Mutations in an antibody Fv directed at a DUF5615 domain-containing protein

The target was a DUF5615 domain-containing protein from the Bacteroidota/Chlorobiota group: MKILLDENLPKKLKADFGTEHEVKTVRDMGWLGKKNGEILGLIVFNGFDYFVTIDKNLRFQQNLDRIELKIFLLLAKNNRRETLQVLVEKIKERIQEGNLQKLNEIS

The starting Fv, numbered sequentially along its heavy (H:) and light (L:) chains, was: VH: QVQLVESGPEMRKPGESLKISCKTSGYTDIFYILAWVRQLPGKGLQWMGIINPYINEKRYHPSVQGHVTMSTDSSLTTAYLQWSSLKASDTGIYYCARLLRLKSGNSAIDSWGQGTLVTVSS VL: DIQLTQSPDSLAVSLGERATINCKSSQSLFNKYIGKNLLAWYQHKSGQPPKLLFFWASTRFSGVSDRFSGSGSGTDFTLTIDNLQAEDVALYYCQHGHDGRLNFGQGTKLEIK

Co-folded model of the target and the binder:
Amino acid sequence: MKILLDENLPKKLKADFGTEHEVKTVRDMGWLGKKNGEILGLIVFNGFDYFVTIDKNLRFQQNLDRIELKIFLLLAKNNRRETLQVLVEKIKERIQEGNLQKLNEIS
Amino acid sequence: QVQLVESGPEMRKPGESLKISCKTSGYTDIFYILAWVRQLPGKGLQWMGIINPYINEKRYHPSVQGHVTMSTDSSLTTAYLQWSSLKASDTGIYYCARLLRLKSGNSAIDSWGQGTLVTVSS
Amino acid sequence: DIQLTQSPDSLAVSLGERATINCKSSQSLFNKYIGKNLLAWYQHKSGQPPKLLFFWASTRFSGVSDRFSGSGSGTDFTLTIDNLQAEDVALYYCQHGHDGRLNFGQGTKLEIK
């Protein structure tokens, strides 16, 4: 699966997804500072399956029913890698199980 | 059964405007992506741009950026390619096409329009 | 950006013989996450739109004759047409589509000898 990490997540979190998923950050893609609509188009054209964020002000939520992208919202008290690693393991389990919603809260 | 029906052949002089169309039907998926692909005389196939009509997002090949405009109608069933000022070098065949989205961002094309011949000469 | 170079530019092959068309990419097209090479082949007959033959280098698209085969990996790919028929006269293109780009090879013209 191809996974995009929001810009406020630690980049070392990429490694916690293991080798089975293609993981990129908004920074890796050179998309910092782009408008949400522009990023949404780029997400679709680059074929991302999942977007992972800690930000409860969900980007793209109004357009989720118009695209195949699914969101994982990490419910955590901070954005430190140590805190988020456990949630990444849950993401990997949820992807393996299937039966995902457009928005999936992970705690 | 996806069908892509393009507008008929066009003859123009350099500097004239032109808008050609691609009417889509048979879509069951509201998340389709269209491409415009051209074949200039003596050349192979070249992609010109891709558009997602549903979210109105576009990407142009650098060689045509600023020279052509892609758009859709309000019903999202007709896509357009337009020039404000044609050049003789725009002479060629213009295809609209549906992207077959494959895993990991890979794309191919599984449906093509019949092509619109555009002739630009003095 | 990925460049695709086909060889030969044109070839003439006798009816019933084998035609071989090569495509070389400037970078590996192997995607380790899905275990596939991200290359497609098209047939473009005069007066018709192009038709998809293969994707993922060797996966046959629906309705494509078993006389055609796609092979190769990494940077080197081959389209093979066995038992050549008159109806196979066409231009053939390889293509790599990734990250919103649809790069084509320059094309190979196949004729009957």

All structures and binding effects were predicted by a model, and experiments might show otherwise.

In the first trial, H:p.Asp29Met in CDR-H1 greatly reduced predicted binding. The aspartate had sat near the like charge of target Glu68. Methionine removed that charge, yet the variant could not be placed on the target with confidence, so neutralizing the position was evidently not sufficient.

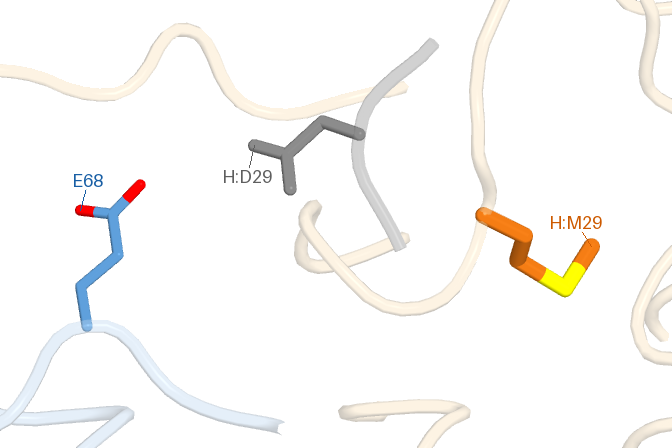
H:p.Asp29Met is shown near target Glu68, with the old side chain gray, the new one orange and the target blue. Here and below, any dashes link polar atoms that lie close in one sampled model; only those that persist from model to model count as bonds in the text.

With H:p.Asp29Asn at the same position, predicted binding was improved, and the variant became the incumbent. The asparagine only grazed target Arg66, but the Fv shifted. H:Phe31 left target Asp65 and settled against Leu40, Gly41 and Val44, while H:Tyr54 lost target Arg66 and H:Ile55 lost target Leu40. Given the methionine result, relieving the repulsion seemed to help only if the side chain stayed short and polar.

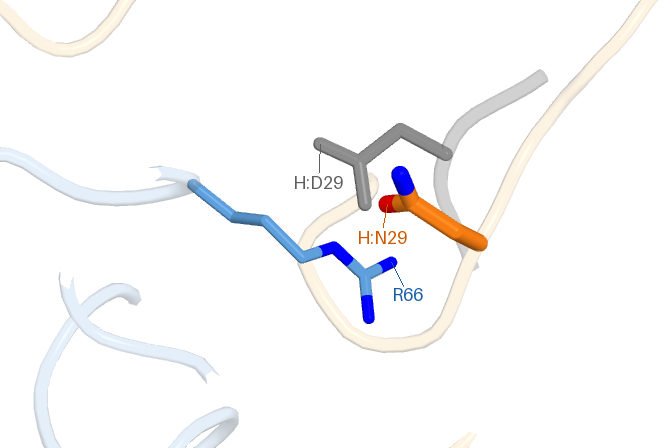
H:p.Asp29Asn is shown with target Arg66.

Predicted binding was sharply reduced by L:p.Asn31Met in CDR-L1. The asparagine had made only glancing contact with target Met1, and no reliable binding mode emerged for the variant. So slight a contact did not explain so large a loss.

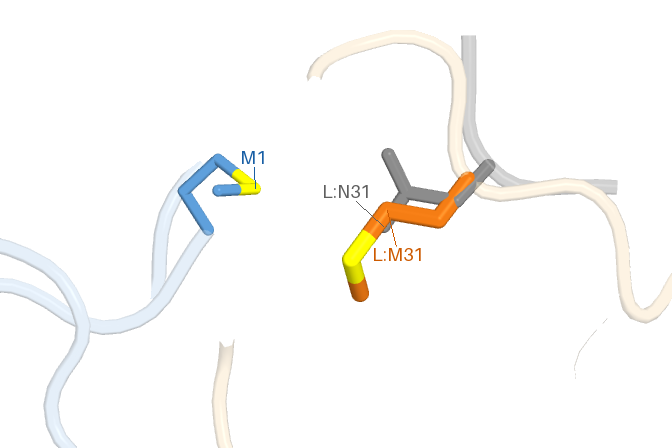
L:p.Asn31Met is shown beside target Met1.

The CDR-H3 mutation H:p.Arg101Asn strongly reduced predicted binding. In the incumbent, the arginine hydrogen-bonded to the backbone of target Val44 and Phe45 and rested against Gly47; with asparagine, the placement of the Fv became uncertain. Asparagine can also donate hydrogen bonds, but it was probably too short to reach these partners.

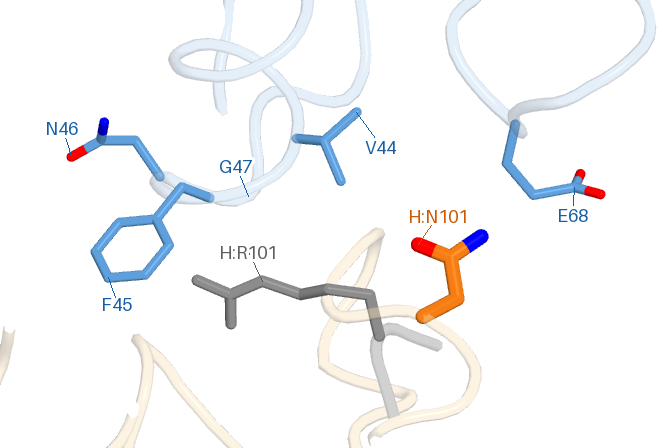
H:p.Arg101Asn is shown with target Val44, Phe45, Asn46, Gly47 and Glu68.

After H:p.Ile33Gly in CDR-H1, predicted binding was greatly reduced. The isoleucine had lain against target Val44 and Phe45, and the glycine variant gave no dependable complex. Deleting the side chain presumably uncovered this hydrophobic patch and may also have loosened the loop.

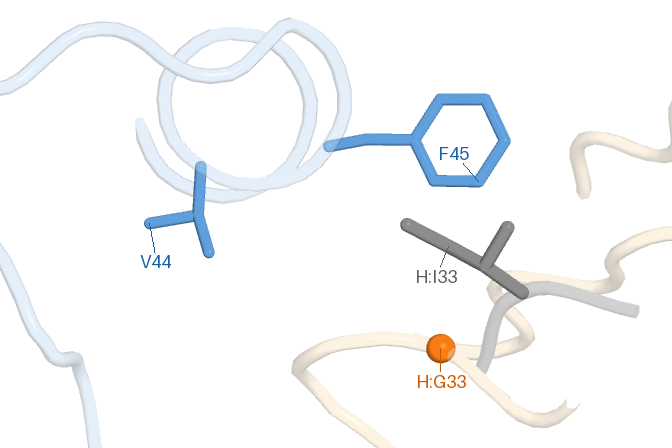
H:p.Ile33Gly is shown against target Val44 and Phe45.

The next trial, H:p.Arg101Ile, left predicted binding much reduced, with no well-defined orientation on the target. An isoleucine side chain cannot form the hydrogen bonds that arginine made to the backbone of target Val44 and Phe45. Although both residues are hydrophobic, the part of them that this position engaged was polar.

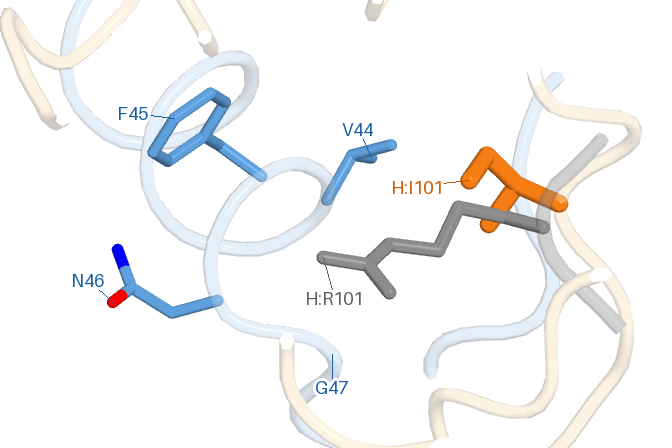
H:p.Arg101Ile is shown with target Val44, Phe45, Asn46 and Gly47.

In CDR-L3, L:p.Asp99Gly reduced predicted binding severely. The aspartate had formed a salt bridge with target Lys2 while lying near the like charge of Glu22. The variant could not be positioned reliably, which suggested that losing the bridge, perhaps together with added loop flexibility, outweighed any relief from repulsion.

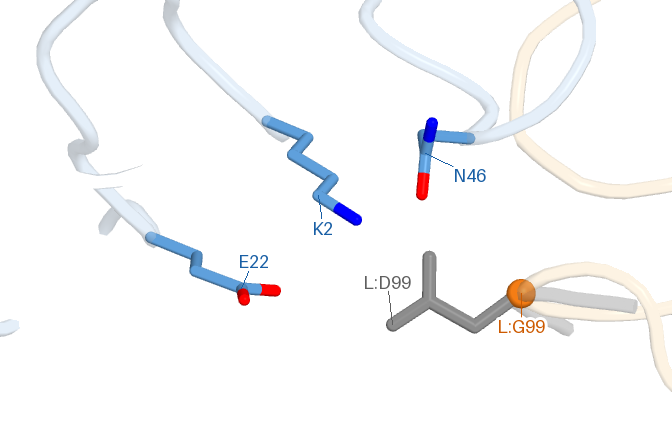
L:p.Asp99Gly is shown with target Lys2, Glu22 and Asn46.

When H:p.Arg101Val was tried, predicted binding was heavily reduced. No trustworthy arrangement replaced the arginine's contacts with target Val44, Phe45 and Gly47. Valine is short and nonpolar, and together with asparagine and isoleucine it pointed to a need for both reach and hydrogen-bond donors here.

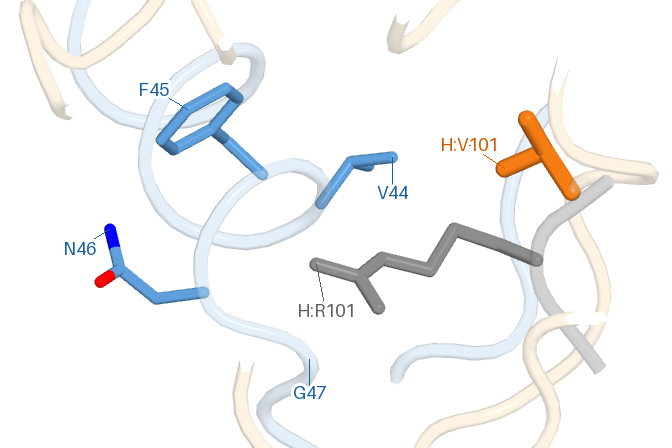
H:p.Arg101Val is shown beside the target stretch from Val44 to Gly47.

Further along CDR-H3, H:p.Ser104Arg greatly reduced predicted binding. The serine had touched target Met1 and shared a backbone hydrogen bond with target Asp49, whereas the arginine variant had no convincing fit. A long, charged side chain may have been difficult to accommodate where the loop approached the target so closely.

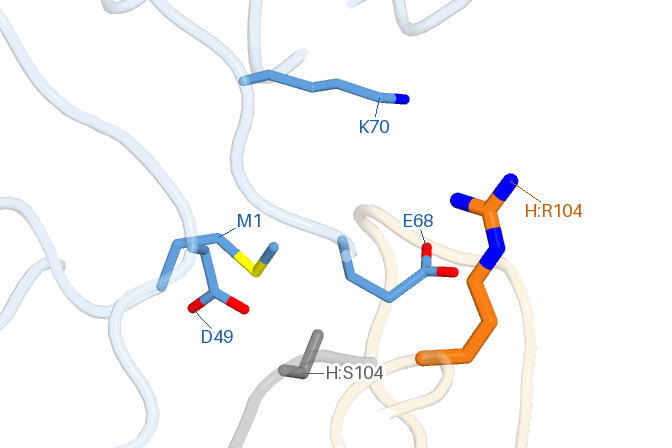
H:p.Ser104Arg is shown with target Met1, Asp49, Glu68 and Lys70.

Predicted binding was much reduced with H:p.Ile55Phe in CDR-H2. Isoleucine had contacted Glu38, Gly41 and Leu42 on a target helix, whereas phenylalanine met Gly37, Leu40 and Gly41 in a shifted complex. L:Tyr33 gained contact with target Glu20 and Glu22, but H:Phe31 lost target Leu40 and Val44, and H:Arg59 lost its hydrogen bond to target Asn46. The larger ring appeared to fit only at the expense of packing elsewhere.

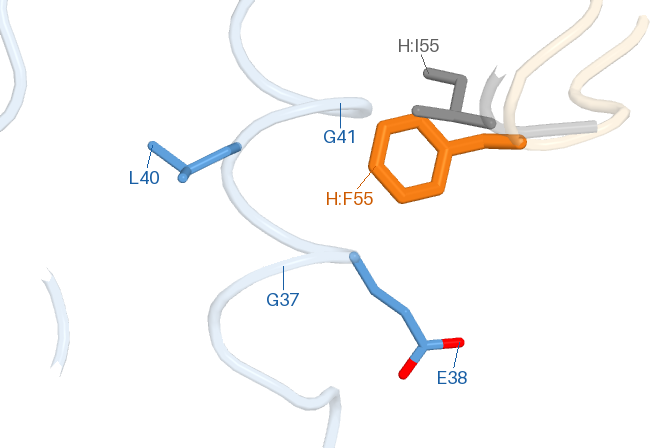
H:p.Ile55Phe is shown with target Gly37, Glu38, Leu40 and Gly41.

The mutation H:p.Ile30Glu in CDR-H1 reduced predicted binding. Isoleucine had lightly brushed target Gly37 and Gly41; glutamate found no consistent partner, and the Fv bound in a different orientation. A carboxylate was plausibly a poor match for a glycine-lined surface that offered it no compensating charge.

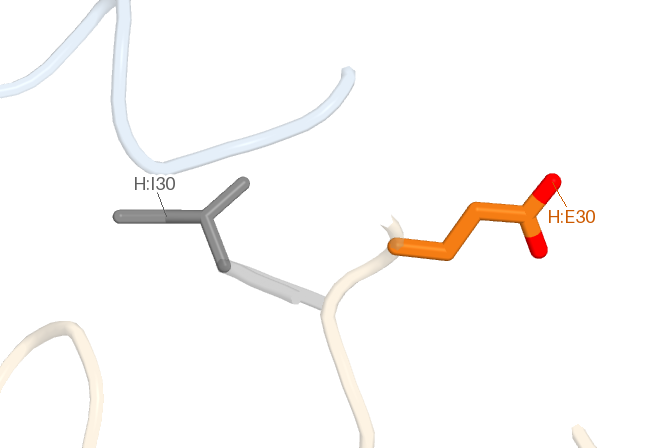
H:p.Ile30Glu is shown with no target residue near enough to be drawn.

With H:p.Ile55Met, predicted binding was sharply reduced. The isoleucine's packing against target Glu38, Gly41 and Leu42 gave way to a complex too uncertain to interpret. Because methionine is hydrophobic as well, the compact, branched shape of isoleucine probably mattered in addition to its nonpolar character.

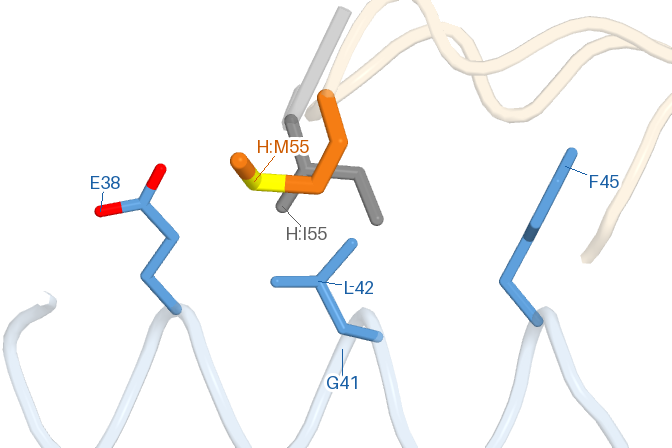
H:p.Ile55Met is shown with target Glu38, Gly41, Leu42 and Phe45.

At the same site, H:p.Ile55His strongly reduced predicted binding. Histidine kept contact with target Glu38 and Gly41, exchanged Leu42 for Gly37, and hydrogen-bonded to the backbone of both glycines. New hydrogen bonds also joined H:Asn52 and H:Gly105 to the target backbone at Gly41 and Gly47, respectively. Meanwhile, H:Arg59 traded its bond with target Asn46 for contact with Phe45, H:Phe31 lost target Gly41, and H:Ile33 lost target Val44. The added polar contacts apparently did not repay the disturbed packing.

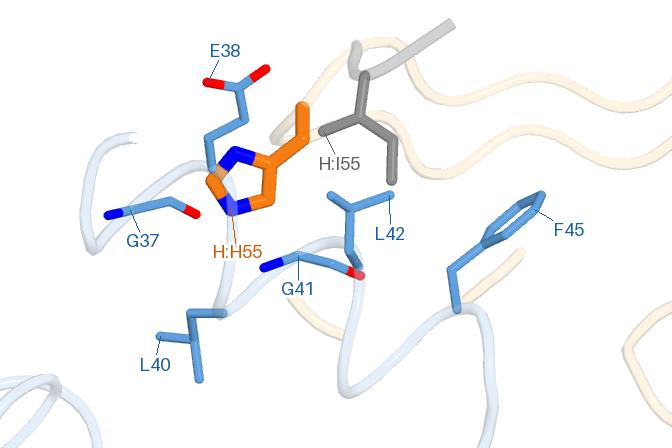
H:p.Ile55His is shown with target Gly37, Glu38, Leu40, Gly41, Leu42 and Phe45.

In CDR-H2, H:p.Asn52Leu greatly improved predicted binding and was carried into the new incumbent. Asparagine had packed only against target Phe45, whereas leucine covered Gly41, Val44 and Phe45. A nonpolar side chain of similar size probably suited this helix face, where glycine leaves room beside hydrophobic residues. Elsewhere, H:Gly105 and L:Tyr33 gained main-chain hydrogen bonds with target Gly47 and Met1, respectively, and H:Lys103 replaced H:Ser104 against Met1. H:Phe31 lost target Arg66, and H:Arg59 lost its bond to target Asn46, which therefore seemed dispensable.

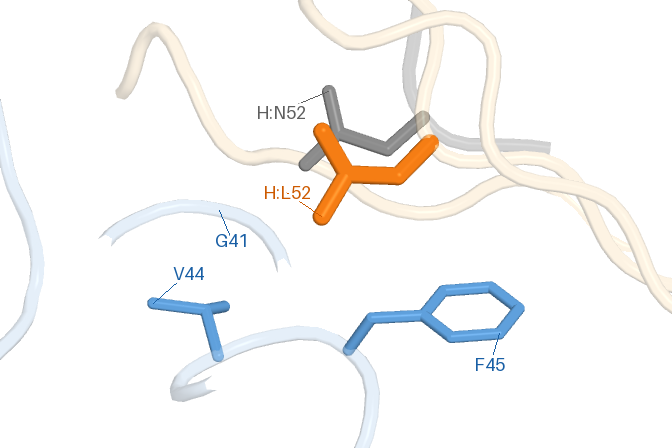
H:p.Asn52Leu is shown with target Gly41, Val44 and Phe45.

The best design overall combined H:p.Asp29Asn and H:p.Asn52Leu. Its predicted binding was greatly improved over the start, although the interface was modelled with only moderate confidence. Its sequence was: VH: QVQLVESGPEMRKPGESLKISCKTSGYTNIFYILAWVRQLPGKGLQWMGIILPYINEKRYHPSVQGHVTMSTDSSLTTAYLQWSSLKASDTGIYYCARLLRLKSGNSAIDSWGQGTLVTVSS VL: DIQLTQSPDSLAVSLGERATINCKSSQSLFNKYIGKNLLAWYQHKSGQPPKLLFFWASTRFSGVSDRFSGSGSGTDFTLTIDNLQAEDVALYYCQHGHDGRLNFGQGTKLEIK

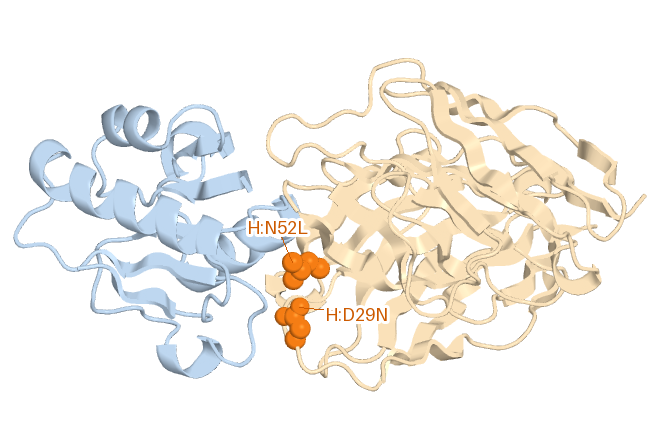
The final complex is shown with the target pale blue, the Fv pale orange and the side chains from H:p.Asp29Asn and H:p.Asn52Leu as orange spheres.

Overall, the predictions favored hydrophobic coverage of the target helix around Gly41, Val44 and Phe45, supplied by H:Phe31, H:Ile33, H:Ile50, H:Leu52 and H:Ile55. Around this core they favored specific polar partners: the long H:Arg101 for the backbone of target Val44 and Phe45, the acidic L:Asp99 for target Lys2, and the small H:Ser104 beside target Asp49. They also preferred a short, neutral amide at H:Asn29, which hydrogen-bonded to target Glu68 in the final model. They argued against aspartate or methionine at that position, glutamate in place of H:Ile30, rings or a flexible chain in place of H:Ile55, longer side chains at H:Ser104 and L:Asn31, and shortening H:Ile33, H:Arg101 or L:Asp99.